# A helical minibinder against an Aliidiomarina histidine kinase

The target was a histidine kinase from Aliidiomarina, or possibly a single domain of it.

Target sequence: MNSRNNQAIDWDLINQYRTLLGHDGLNDSIAMLQRVMPDYVVELKAAVVARDERTTRSQAHKIKGSCRSLGLMRVGEVMAWLEKEQWQWQEVDETVAAWPAQFEQDSALLTQG

Starting binder, 63 residues: MSALEQLQKLRARFLAFFAHLFEGIVGGSSSNEEDLRRLFRMFRRWNRAFDEEEERIRREERR

Co-folded model of the target and the binder:
Amino acid sequence: MNSRNNQAIDWDLINQYRTLLGHDGLNDSIAMLQRVMPDYVVELKAAVVARDERTTRSQAHKIKGSCRSLGLMRVGEVMAWLEKEQWQWQEVDETVAAWPAQFEQDSALLTQG
Amino acid sequence: MSALEQLQKLRARFLAFFAHLFEGIVGGSSSNEEDLRRLFRMFRRWNRAFDEEEERIRREERR
Repeated sequence: MNSRNNQAIDWDLINQYRTLLGHDGLNDSIAMLQRVMPDYVVELKAAVVARDERTTRSQAHKIKGSCRSLGLMRVGEVMAWLEKEQWQWQEVDETVAAWPAQFEQDSALLTQG
Repeated sequence: MSALEQLQKLRARFLAFFAHLFEGIVGGSSSNEEDLRRLFRMFRRWNRAFDEEEERIRREERR
């Protein structure tokens, strides 16, 4: 069992951020990510509908970086898979449809602290 | 790893986060001046926190 690979949140990173910025500073940063993510997801979904592999992988890269930078590792690893691995479009359809709910669930963990 | 090295690694992760948010706001489907103002206010707050922590660590090292 490697629980680190399954961990939704990089709590070491988040706790270091919280120590430096306080609860409010960290929450403002989380809120900014939550504000921009819908636009990222809309663009990803459009690329998937168009079956545009290059744009799909490029958008996955952007979303992955945004998530991992704020410690959202589980949802970031899904985007790493979408960016880098061999897949079929049916797998992509299912993954992208489910992803926003997982992002909301995981980002809510950051505010429960 | 020293406290300063740990702090600078954390700062690098923050800078990556800021860069991703900046790209998302300016490259997204809508441009929003208020989001940019919020982003840069956040950036200044984080940088001040990092600068203050670095100064604290350096004072501790001089003791």

The target's site was almost entirely helical, with a hydrophobic stretch running from Y17, L20 and L21 through M32, L33 and L70 to V36 and Y40, bordered by charged residues including D10, D28, R35, E43 and K62. The binder met it with two helices.

Nothing was measured in an assay; all structures and effects on binding were computational predictions. Each mutant was built on, and compared with, the best design so far, called the baseline.

## Helix 1 at target Y17, helix 2 at target R35

The F14H, A16W, R38K mutant was predicted to bind more weakly than the baseline. Binder H14 lay against target Y17, which the phenylalanine had only grazed, while W16 stayed at the fringe of target S69. K38 traded an unfavorable approach to target R35 for contact with M32. Elsewhere, binder H20 lost target S66, a possible cost, though no single edit could be blamed.

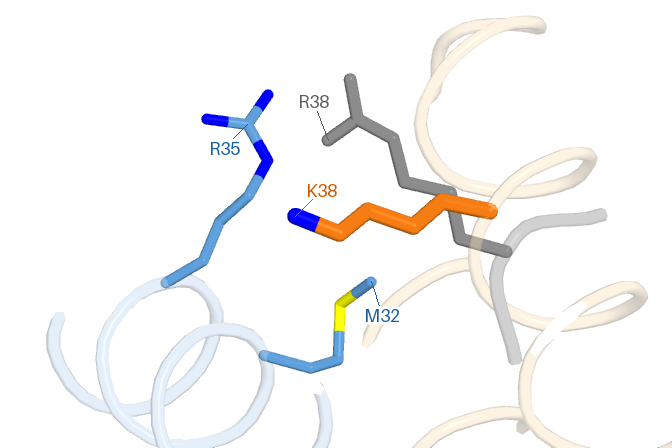
R38K near target M32 and R35, with the old side chain in gray, the new one in orange and target residues in blue. Each close-up shows one of several predicted models, with close polar atoms joined by dashes; the text goes by what most predictions agree on, which may be fewer bonds.

The computed verdict on L10A was reduced binding. The binder's leucine had rested on target Q16 and Y17, which alanine hardly reached. Since this edit came alone, the lost packing was the likely cause.

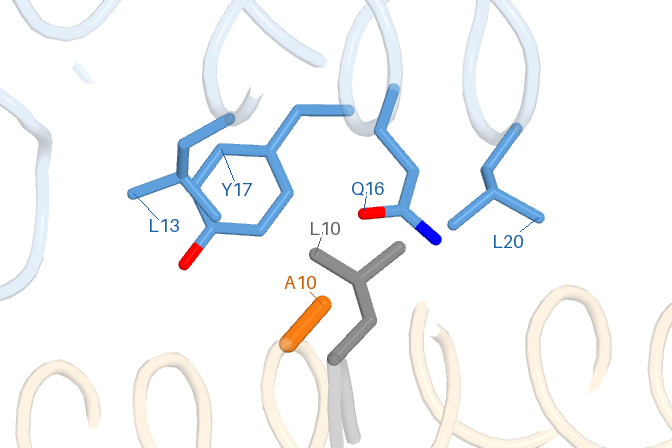
L10A beside target L13, Q16, Y17 and L20.

Introduced into helix 2, D35E gave a predicted affinity that was essentially conserved. The longer acid kept both the packing and the salt bridge with target R35, suggesting that this flexible partner accommodated either length. Binder E23 lost its bridge to target K62 without evident net cost. The edit was not retained.

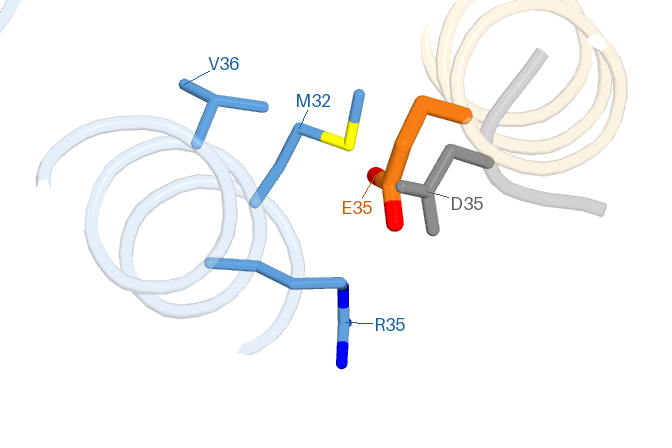
D35E with target M32, R35 and V36.

## The central face and the target L20 patch

Under L10H, L21W and E23D, modelled affinity went down. Binder H10 hydrogen-bonded to target Q16 and Y17, but the bulky W21 exchanged target V36 for L70, and the shorter D23 no longer reached target K62. Binder R13, F17 and H20 also shed contacts, as though helix 1 had been pushed out of its seat.

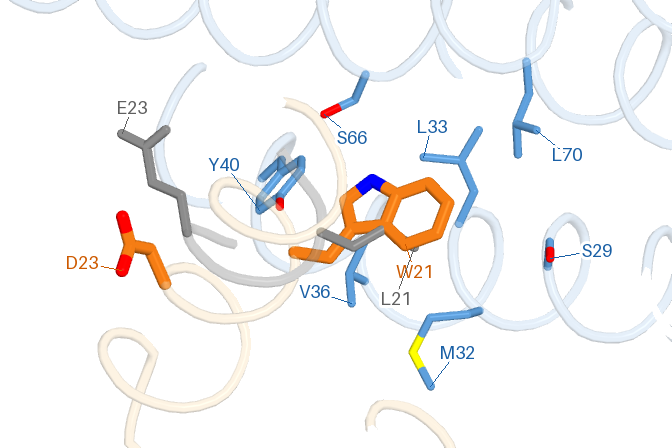
L21W and E23D with target M32, L33, V36, Y40 and L70.

Swapping in L10A, H20Y and R38A was expected to leave a weaker binder. Y20 kept the histidine's backbone hydrogen bond to target Y40 and its packing on G65 and S66, and added K62. A38 removed a positive charge near target R35. Neither apparently made up for L10A, already costly alone, which again loosened contact with target Q16 and Y17.

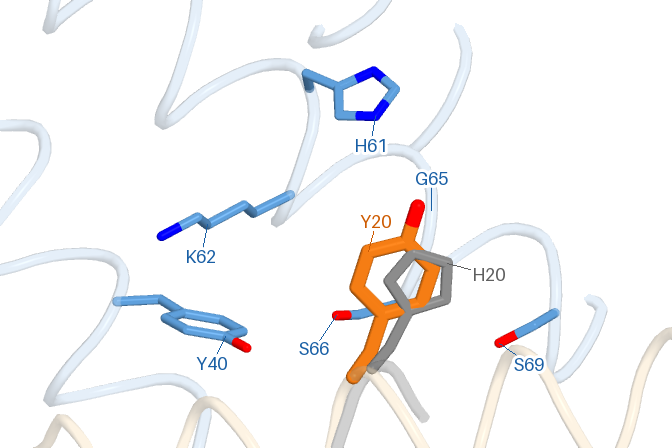
H20Y among target Y40, K62, G65 and S66.

Predicted binding by the E23Q, A49V, E53W mutant trailed that of the baseline. On helix 2, V49 reached target L21 as well as L20, while W53 simply took over the glutamate's contact with L20. Neutral Q23 gave up the bridge to target K62. That bridge had vanished harmlessly with D35E, however, so the contacts did not fully explain the decline.

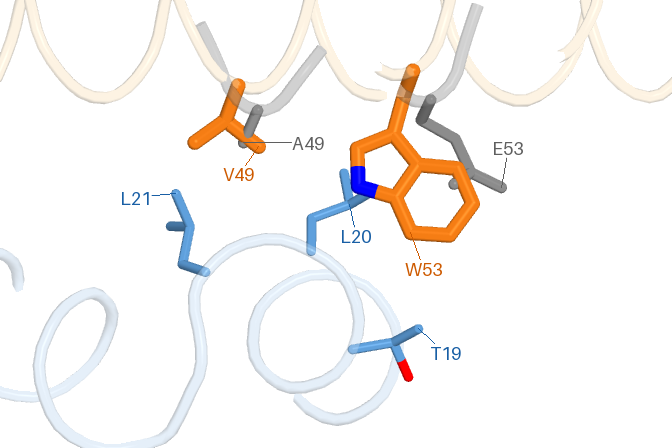
A49V and E53W against target T19, L20 and L21.

The L21M mutant was predicted to bind more strongly than the baseline. Binder M21 touched the same target residues as leucine, M32, L33 and V36, so no new partner explained the gain. Unbranched, flexible methionine presumably fitted this hydrophobic surface more closely than leucine or the rigid tryptophan tried earlier. This mutant replaced the starting design as the baseline.

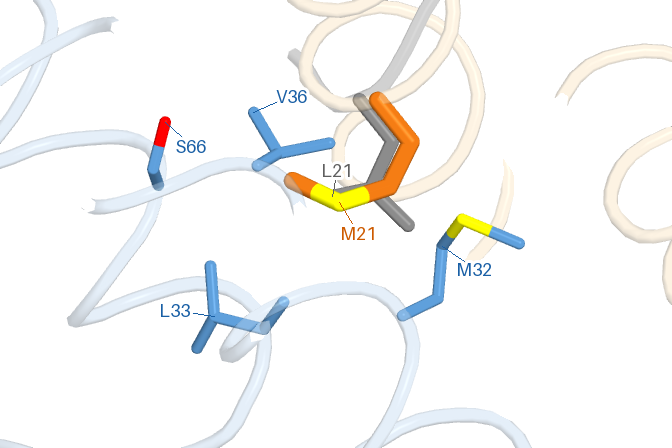
L21M with target M32, L33, V36 and S66.

## The polar rim and the flanks of helix 1

For G27R, L39K and R45N together, the modelled verdict was reduced binding. Binder R27 found no lasting partner, and K39 kept target M32 but put a charge beside that hydrophobic side chain. N45 lost the salt bridge to target D28, and binder G24 lost its backbone hydrogen bond to target Y40. Any of these could have contributed.

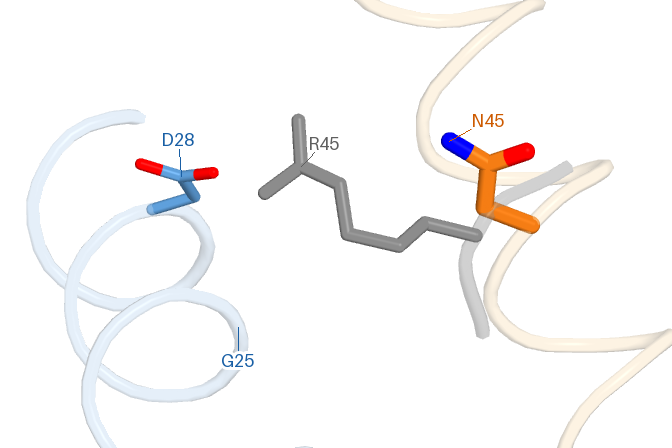
R45N near target G25 and D28.

Placed in helix 1, L15D left computed affinity about where it was. Neither leucine nor aspartate made a stable contact with the target, which probably explained why so different a side chain was tolerated. The baseline kept its leucine.

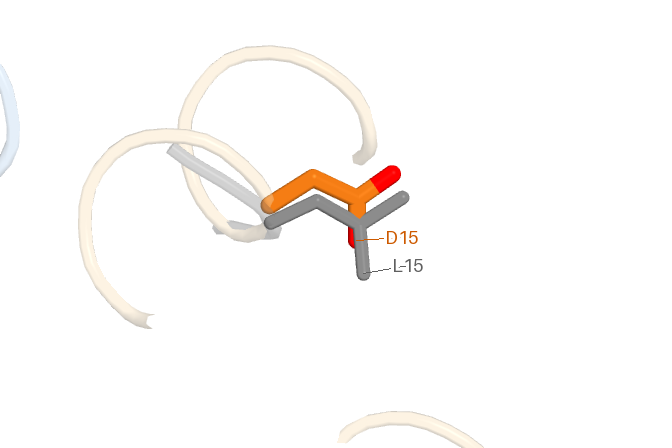
L15D, with no target residue close enough to be drawn.

Under L10A, H20Y and I25V, predicted affinity held roughly steady. Binder A10 again withdrew from target Q16 and Y17, and the smaller V25 only brushed target V36. Meanwhile Y20 added target K62, and binder L7 picked up target L20. Those gains may have offset the truncations in this M21 background, but nothing was carried forward.

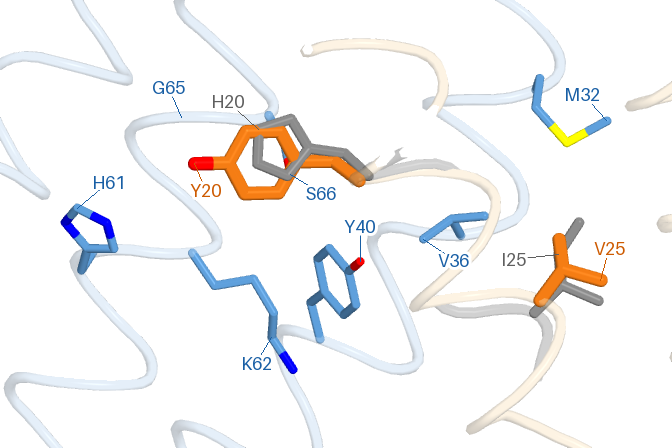
H20Y and I25V with target M32, V36, Y40, K62 and S66.

Swapping in R13F, D35N and R38E was expected to leave about as good a binder. F13 kept target L13 but forfeited the salt bridge to D10. At target R35, binder N35 offered just a hydrogen bond, while E38 turned a repulsion into a salt bridge and also lay against target M32. Gains and losses plausibly cancelled, and the baseline stood.

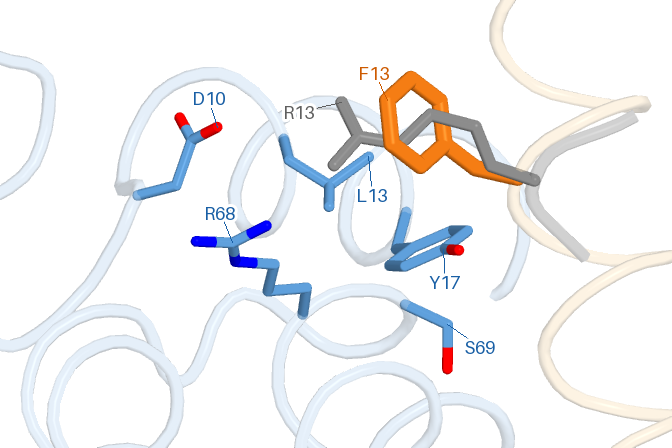
R13F among target D10, L13, Y17, R68 and S69.

## The surface around target S29 and S66

Modelled binding by the F14I, F17M, G24P mutant fell far behind that of the baseline. Binder I14 met target Y17, while M17 kept target L70 but shifted from S29 to S69. P24 touched target Y40, whose backbone hydrogen bond passed to binder M21. Binder H20 slid from target G65 and S66 toward K62, and binder L10 lost target Q16. Proline may have distorted helix 1, though losing the F17 ring could also have mattered.

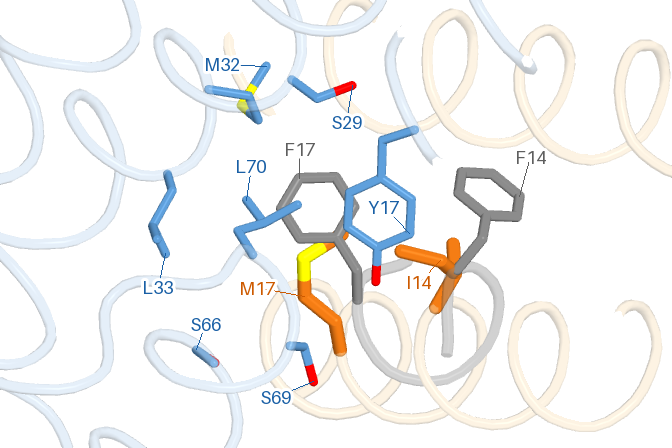
F17M and F14I with target Y17, S29, L33, S69 and L70.

The H20Y, R38Q, M42Q mutant was predicted to bind more tightly than the baseline. Binder Y20 again extended to target K62, and Q38 removed the like charge beside target R35. Q42 exchanged methionine's packing on target S29 and M32 for contact with D28 and hydrogen bonds to its backbone and to S29. An amide seemed well suited to that polar spot, though the credit could not be divided. All three edits joined the baseline.

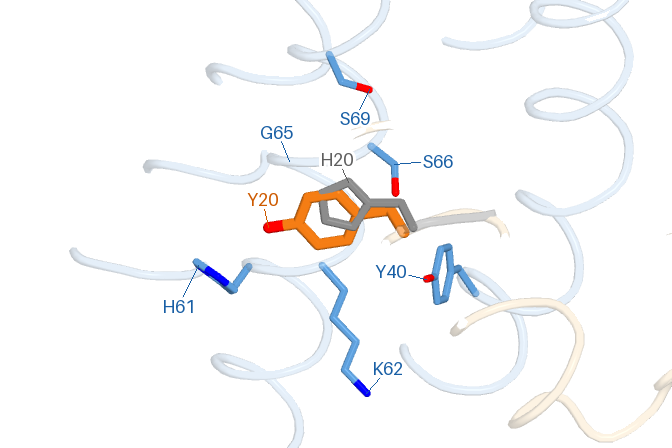
H20Y beside target Y40, H61, K62, G65 and S66.

The computed verdict on F17Q, D35P and L39M was greatly reduced binding. The binder could not be placed reliably, so there were no new contacts to interpret. Previously, F17 had covered target S29 and L70, D35 had paired with target R35, and L39 had rested on target M32. A polar group in the hydrophobic center and a proline in helix 2 were both reasonable suspects.

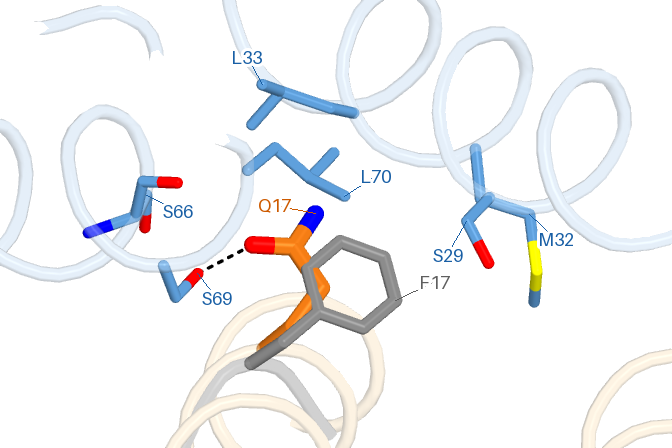
F17Q with target S29, M32, L33, S69 and L70.

## The end of helix 1, the loop and the hydrophobic core

Introduced together, F14A, G24Q and Q38A gave an improved predicted affinity. Binder A14 settled against target Y17 and made a backbone hydrogen bond to it, perhaps because the smaller residue allowed a closer approach. Q24 replaced glycine's backbone bond to target Y40 with packing on V36 and Y40 and a hydrogen bond to E43. A38 remained peripheral. Binder M21, R45 and W46 also gained target Y40, G25 and L26, respectively, suggesting better seating overall. No edit was isolated, and all three entered the baseline.

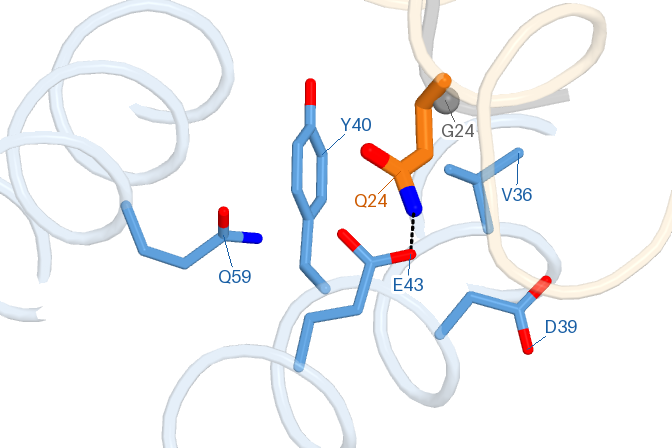
G24Q with target V36, D39, Y40 and E43.

Under G28S, modelled affinity held about steady. This loop position went from skimming target E43 to skimming D39, probably too marginal a contact to matter. The baseline kept glycine.

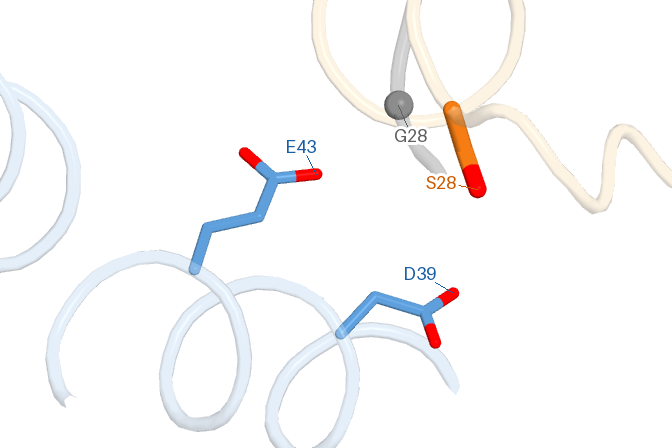
G28S near target D39 and E43.

Swapping in M21I, G28T and W46L was expected to leave a far weaker binder. Branched I21 kept target L33 and V36 but lost M32 and Y40. L46 retained only target L21, whereas tryptophan had also covered Y17, L26 and S29 and hydrogen-bonded to S29. Binder L39 lost target M32, and binder Q42 moved off target D28. T28 gained target D39, apparently little compensation for shrinking two hydrophobic anchors.

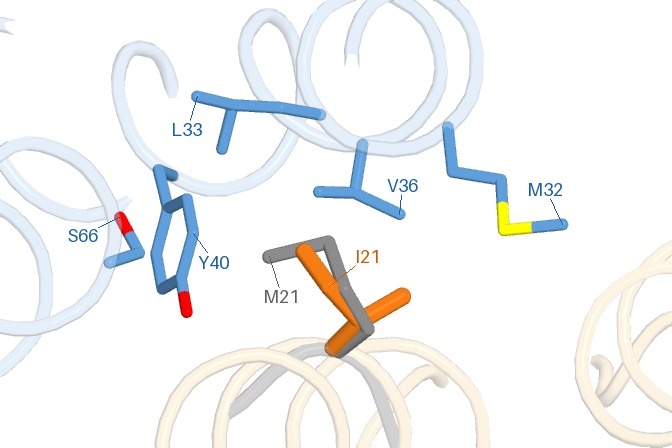
M21I among target M32, L33, V36 and Y40.

## The whole interface

The best design carried F14A, H20Y, L21M, G24Q, R38A and M42Q. It was predicted to bind far better than the starting design, with a confidently modelled interface.

Final sequence: MSALEQLQKLRARALAFFAYMFEQIVGGSSSNEEDLRALFRQFRRWNRAFDEEEERIRREERR

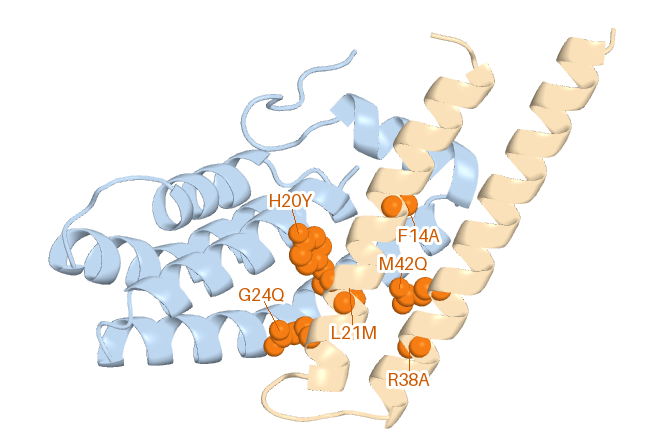
The final complex, with the target in pale blue, the binder in pale orange and side chains that differ from the start as orange spheres.

The predictions favored a hydrophobic core of binder L10 on target Q16 and Y17, F17 on target L33 and L70, flexible M21 across target M32 to Y40, and W46 between target Y17 and S29. Single edits supported positions 10 and 21; the case for F17 and W46 rested on their contacts and on combined edits.

Around that core, they favored designs with a small residue at binder position 14, tyrosine at 20 reaching target K62, and glutamines at 24 and 42 hydrogen-bonding to target E43 and to D28 and S29. The best design also had a neutral position 38, and kept binder R13, E23, D35 and R45 paired with target D10, K62, R35 and D28. Positions 15 and 28 tolerated the single edits tried. The predictions disfavored trimming L10 alone, as well as combinations that put proline in either helix, tryptophan or isoleucine at 21, or a nonaromatic residue at 17 or 46.